# Mutations at the interface between a nanobody and RsfS

The starting design is a 116-residue nanobody (VHH) modelled against ribosomal silencing factor RsfS from the Bacteroidota/Chlorobiota group. It lies across the target's strands, nearby loops and N-terminal segment.

Target sequence: MTNINQPAKQQFEHAFSGDSPDSKQIVELVTEALASKKGKDITVLDVSELTTLTDYFVVCHGTSDVQIKALADAVEEDLREKSGERVWKKEGLQGRAWVILDFVNIVVHIMSKEKREYYGIERMWNDAKVTHIAEEETE

Starting nanobody: QLQLVESGGGLVQAGGSLRLSCTASGSYLAMGWFRQGPGKEREFVAYIIFFDILTYYADSVKGRFTISRDNAKNTLYLQMNSLKSEDTAVYYCAAEDKLERRKDVWGKGTRVTVSS

Numbering is sequential along each chain and follows no antibody scheme. Binder F50, F51, I53, L54 and Y56 cover the strands, while binder E96, R101 and R102 meet the target's S48–L53 loop. Binder F34, F44, Y47, D104 and W106 hold the N-terminal segment.

All structures and outcomes here come from computation, and none is measured. Each mutant alters the nanobody and is compared with the incumbent, the best design so far.

## R101→K/R102→K

R101 touches target L50 and forms a salt bridge with target D127. R102 lies along target L50–T52 and hydrogen-bonds to the backbone of target S48 and T51. Changing both to lysine is predicted to diminish binding. No reliable pose emerges, so the cause is unclear, although keeping both charges is apparently not enough.

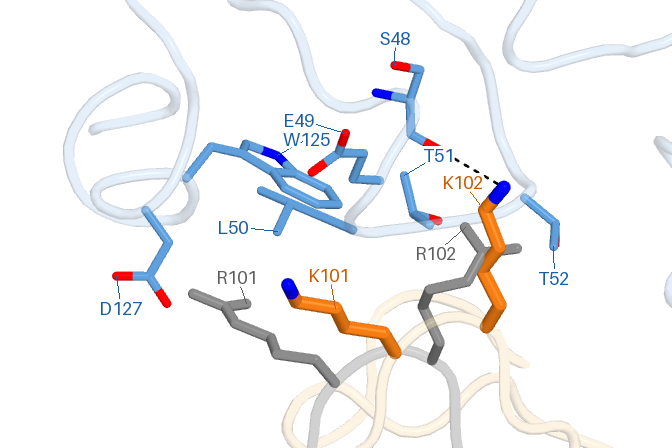
R101→K/R102→K beside target S48–T52 and D127, with old side chains gray, new ones orange and target residues blue. The close-ups each come from a single predicted structure, whose polar contacts are dashed; the text follows the consensus of the predictions, so the two can differ.

## L54→R/R102→K

L54 rests against target K89, E91 and I100, and R102 follows the target's S48–T52 stretch. With arginine at 54 and lysine at 102, the modelled interface improves, and both mutations are kept. R54 contacts target I100 and V107 and forms a salt bridge with target D102, while K102 retains the backbone bond to target S48. Binder F51 gains contacts as F50 loses some. The new charge pair plausibly helps, though neither mutation is isolated.

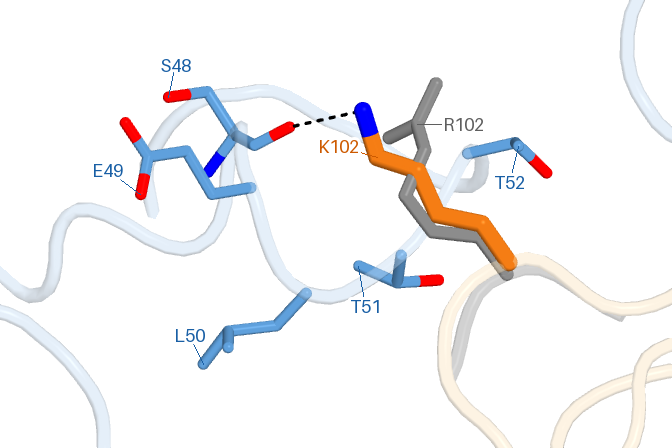
R102→K against target S48–T52.

## L29→M/A30→I

Methionine replaces L29, which touches target W125, and isoleucine replaces A30, which touches target L53. The mutant comes out far behind in the prediction. It cannot be placed with confidence; longer or bulkier side chains may crowd this patch.

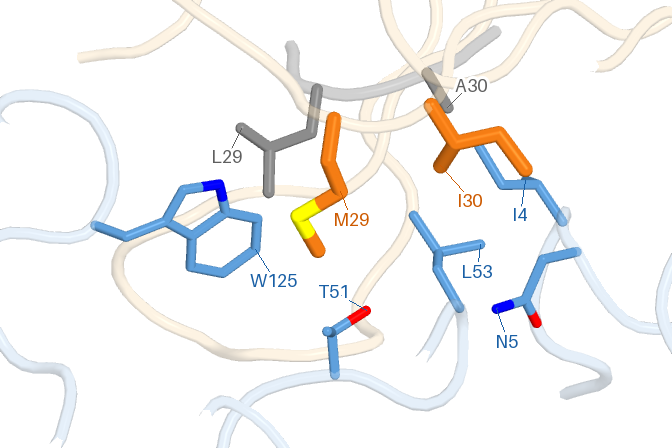
L29→M/A30→I near target I4, L53 and W125.

## L29→V/I53→W

L29, against target W125, shortens to valine, and I53, now without a consistent partner, becomes tryptophan. The pair is predicted to boost binding greatly and is carried forward. V29 touches target L53 as well as W125, and binder F51 shifts onto target W98, H109 and Y119. W53 makes no stable contact, which suggests that valine's compact fit matters, but an indirect contribution from tryptophan remains possible.

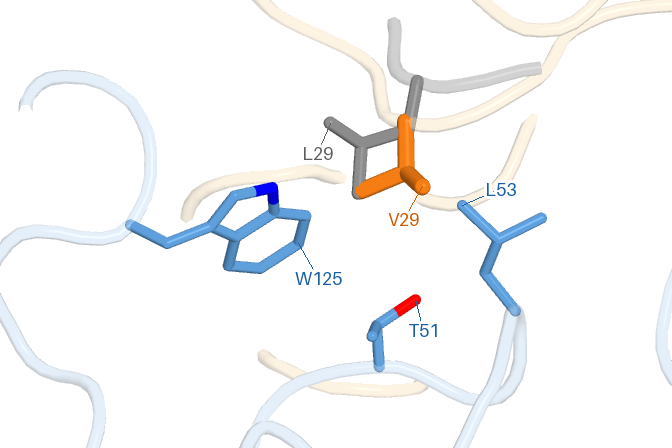
L29→V beside target T51, L53 and W125.

## Y47→L/K102→S

Y47 lies against target N5 and A8, while K102 bonds to target S48 and runs along target E49–T52. With leucine and serine in their places, the modelled interface deteriorates sharply. No dependable pose remains, perhaps because the shorter side chains withdraw support from separate patches at once.

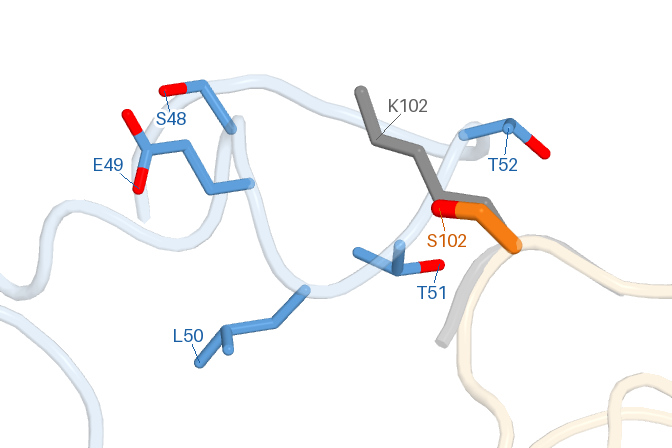
K102→S alongside target S48–T52.

## A30→V/E96→N

A30 only grazes target I4, whereas E96 hydrogen-bonds to target T51 and T52, including the latter's backbone. Valine at 30 with asparagine at 96 is predicted to diminish binding greatly. The pose is uncertain, but a shorter, neutral asparagine may be unable to reproduce the glutamate's bonds.

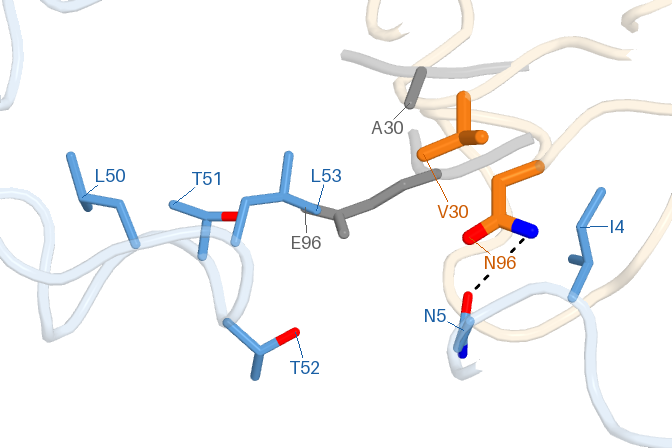
A30→V/E96→N near target I4, N5, T51 and T52.

## G32→W/Y47→T

G32, which has no regular target contact, becomes tryptophan, and Y47, against target N5 and A8, becomes threonine. This mutant falls far behind in the prediction. W32 reaches target I4, N5 and L53, but T47 disengages and binder F51 leaves target W98, H109 and Y119. The added bulk seems a poor trade for the existing aromatic packing.

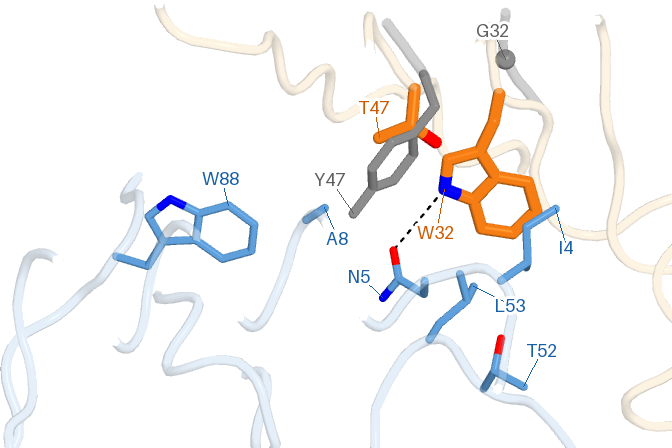
G32→W/Y47→T with target I4, N5, A8 and L53.

## G32→W/E96→M

Tryptophan again replaces the unengaged G32, while methionine replaces E96, the partner of target T51 and T52. The modelled interface deteriorates severely. Without a trustworthy pose, crowding cannot be distinguished from lost hydrogen bonds.

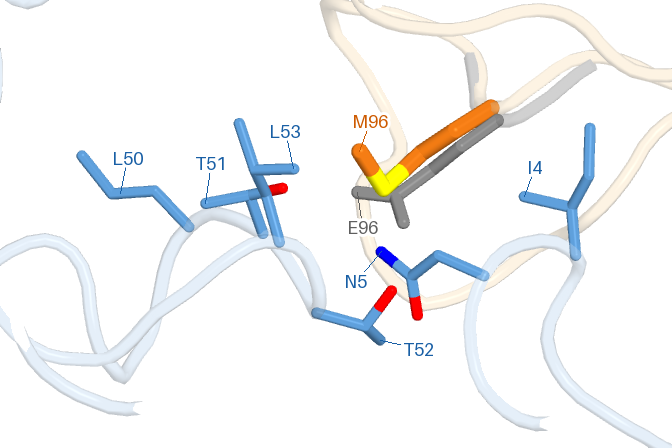
E96→M in the double mutant, laid onto the earlier design's pose near target T51 and T52.

## E96→M

Here methionine alone replaces the glutamate bonded to target T51 and T52. The mutation is predicted to diminish binding greatly and leaves no settled pose. This change is therefore sufficient for a large loss, probably because a thioether cannot match a carboxylate in accepting hydrogen bonds from the threonine loop.

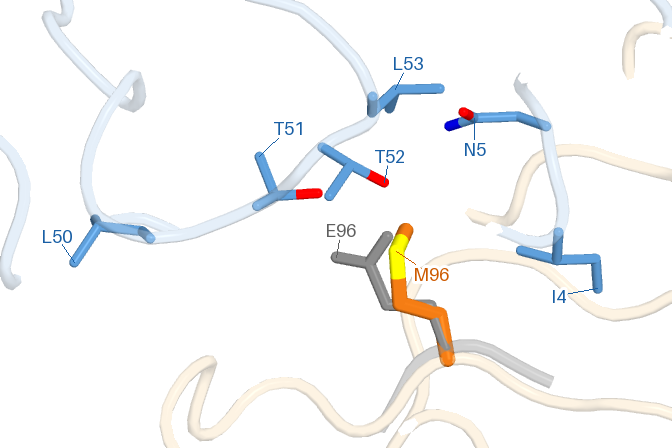
E96→M alone, laid onto the earlier design's pose beside target N5, T51 and T52.

## Y56→I/A94→V

Y56 contacts target A8, W88 and K89 and hydrogen-bonds to target D102, while A94 just brushes target I4. With isoleucine and valine respectively, the mutant comes out behind in the prediction. V94 now rests on target I4, but I56 keeps only target W88 and K89. Losing the tyrosine's reach and hydroxyl may outweigh the added packing.

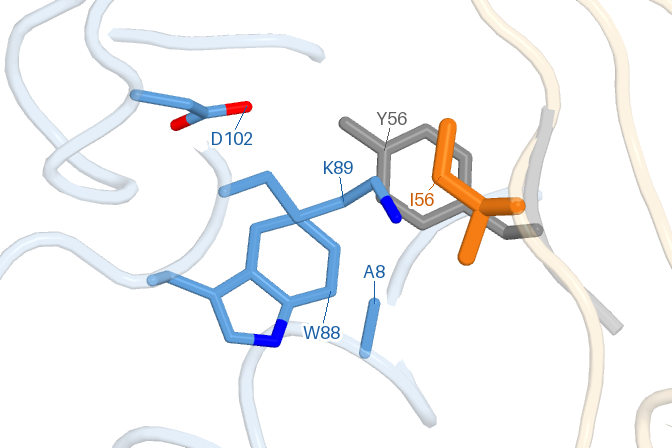
Y56→I among target A8, W88, K89 and D102.

## R54→H

Histidine replaces R54, which lies against target E91 and I100 and pairs with target D102. The modelled interface deteriorates sharply. H54 touches target K89 and hydrogen-bonds to target D102, but the salt bridge and earlier packing are gone. A short, mostly neutral ring appears to be a poor substitute for arginine's length and charge.

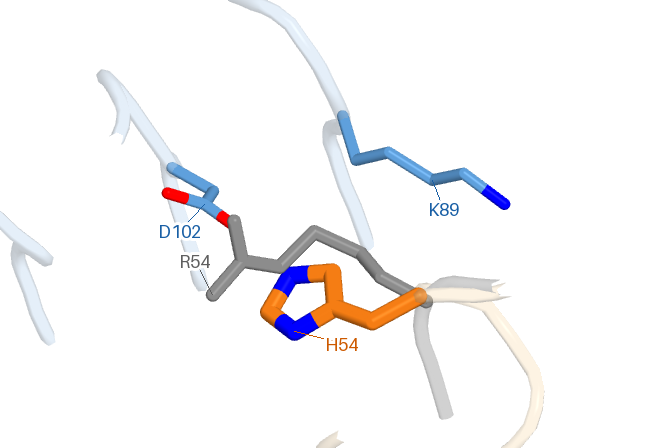
R54→H beside target K89 and D102, with the old binder laid onto the new pose.

## D52→G/D104→F

D52 sits against target W98, I100 and H109. D104 touches target N3 and I4, bonding to the latter's backbone. Exchanging them for glycine and phenylalanine puts the mutant far behind in the prediction. Its placement is unresolved, and either the missing side chain or the missing hydrogen-bond acceptor could be responsible.

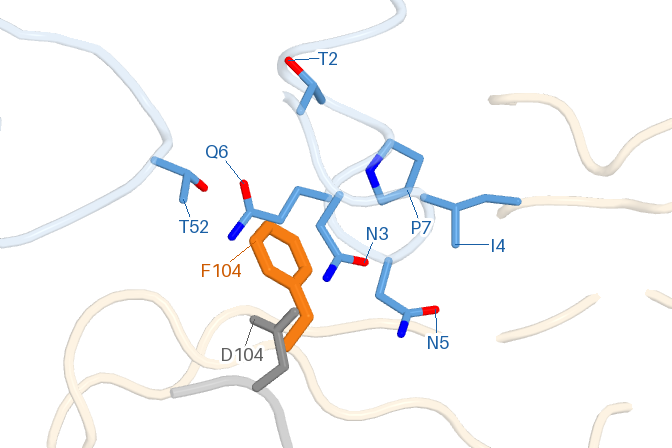
D104→F near target N3, I4 and T52.

## R101→P

Proline replaces R101, which touches target L50 and pairs with target D127. The mutation is predicted to boost binding and joins the incumbent. P101 keeps target L50, and binder W106 gains target I4. The salt bridge thus appears dispensable. Proline may steady the binder loop, although contacts alone cannot show this.

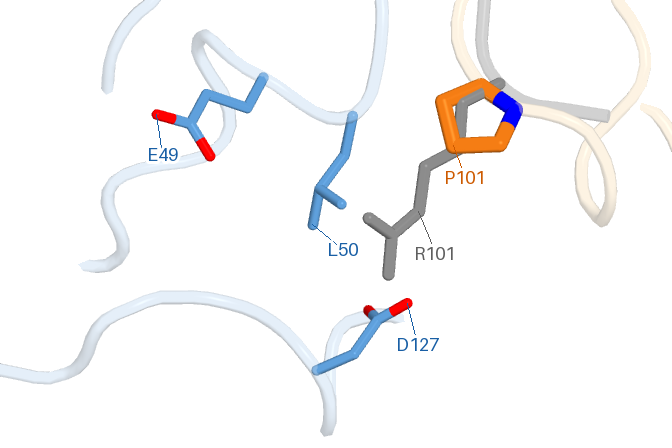
R101→P with target E49, L50 and D127.

## R54→L/D104→F

R54, paired with target D102, reverts to leucine, and D104, bonded to target I4, becomes phenylalanine. The modelled interface deteriorates greatly. L54 lies on target K89, E91 and I100, F104 moves to target T52, and binder K98 gains a salt bridge with target D127. These contacts apparently cannot replace the lost polar anchors.

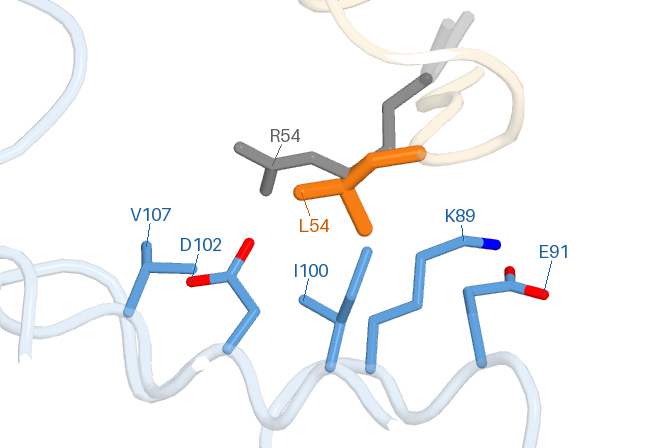
R54→L among target K89, E91, I100 and D102.

## D52→E/P101→T

D52, against target W98, I100 and H109, lengthens to glutamate, and P101, on target L50, becomes threonine. The mutant comes out far behind in the prediction. E52 only skims target W98 and I100, while T101 retains target L50. A poorer fit at 52, a looser loop at 101, or both may be at work.

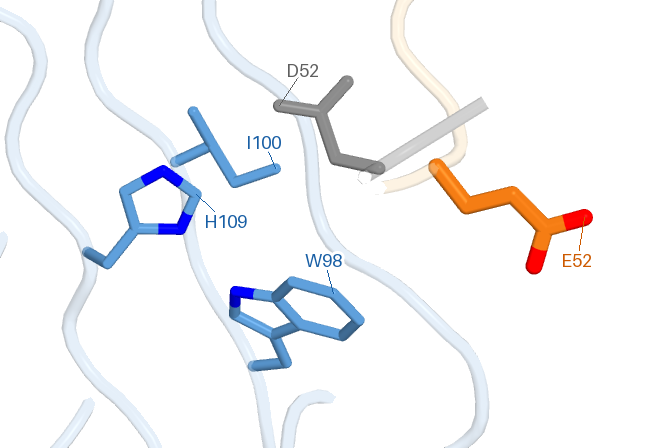
D52→E beside target W98, I100 and H109.

## P101→K/D104→F

Lysine replaces P101 beside target L50, and phenylalanine replaces D104 beside target N3 and I4. Together they are predicted to diminish binding greatly. K101 restores the salt bridge to target D127, and F104 touches target N3, I4 and T52 without the backbone bond. That bond, proline's rigidity, or both may matter more than the contacts gained.

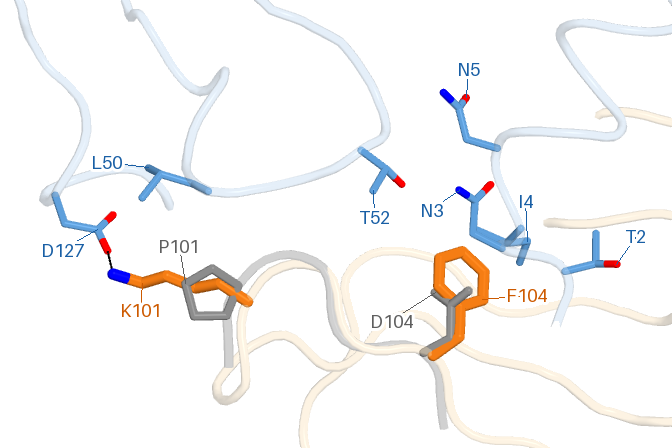
P101→K/D104→F near target N3, I4, L50 and D127.

## V29→L/D104→L

V29 contacts target L53 and W125, and D104 holds target N3 and I4. When both become leucine, the modelled interface deteriorates severely. The pose shifts: L29 keeps only target W125, and binder L104, F34 and Y47 meet target F12. Losing the aspartate's backbone bond may let the target's N-terminal segment slip, though the reversion at 29 could also contribute.

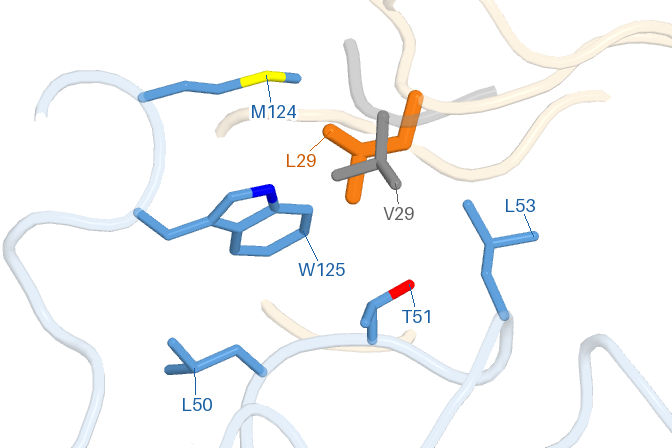
V29→L near target L53, M124 and W125.

## The design carrying L29→V/I53→W/L54→R/R101→P/R102→K

The best design overall comes out far ahead of the start in the prediction, and its interface is modelled with confidence.

Final nanobody: QLQLVESGGGLVQAGGSLRLSCTASGSYVAMGWFRQGPGKEREFVAYIIFFDWRTYYADSVKGRFTISRDNAKNTLYLQMNSLKSEDTAVYYCAAEDKLEPKKDVWGKGTRVTVSS

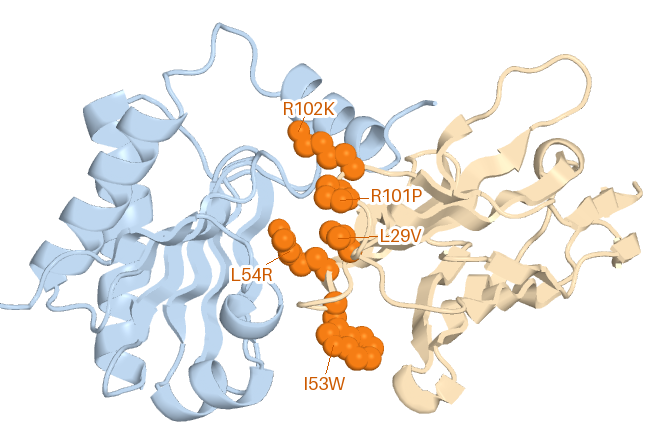
The final complex, with RsfS pale blue, the nanobody pale orange and side chains that differ from the start as orange spheres.

## What the predictions favor against RsfS

The predictions favor well-placed polar anchors. The clearest, each supported by a single mutation, are binder E96, whose carboxylate engages target T51 and T52, and binder R54, whose long, positive side chain crosses target I100 and pairs with target D102. Binder D104, at the backbone of target I4, and binder D52, beside target W98, also seem preferred, although neither is changed alone.

Around these anchors, the models favor proline at binder 101 against target L50 and compact valine at binder 29 against target L53 and W125, the latter introduced together with binder W53. Lysine at binder 102 can maintain the bond to target S48. Aromatic rings supply much of the remaining packing: binder F51 near target W98 and Y119, binder Y47 on target N5 and A8, and binder Y56 on target W88 and K89.

The predictions argue against methionine at binder 96 and histidine at 54. With less certainty, they also disfavor hydrophobic replacements at 104, added bulk at 30 or 32, and smaller residues in place of the tyrosines at 47 and 56. A salt bridge to target D127 appears optional, and new contacts do not reliably compensate for losing an established anchor.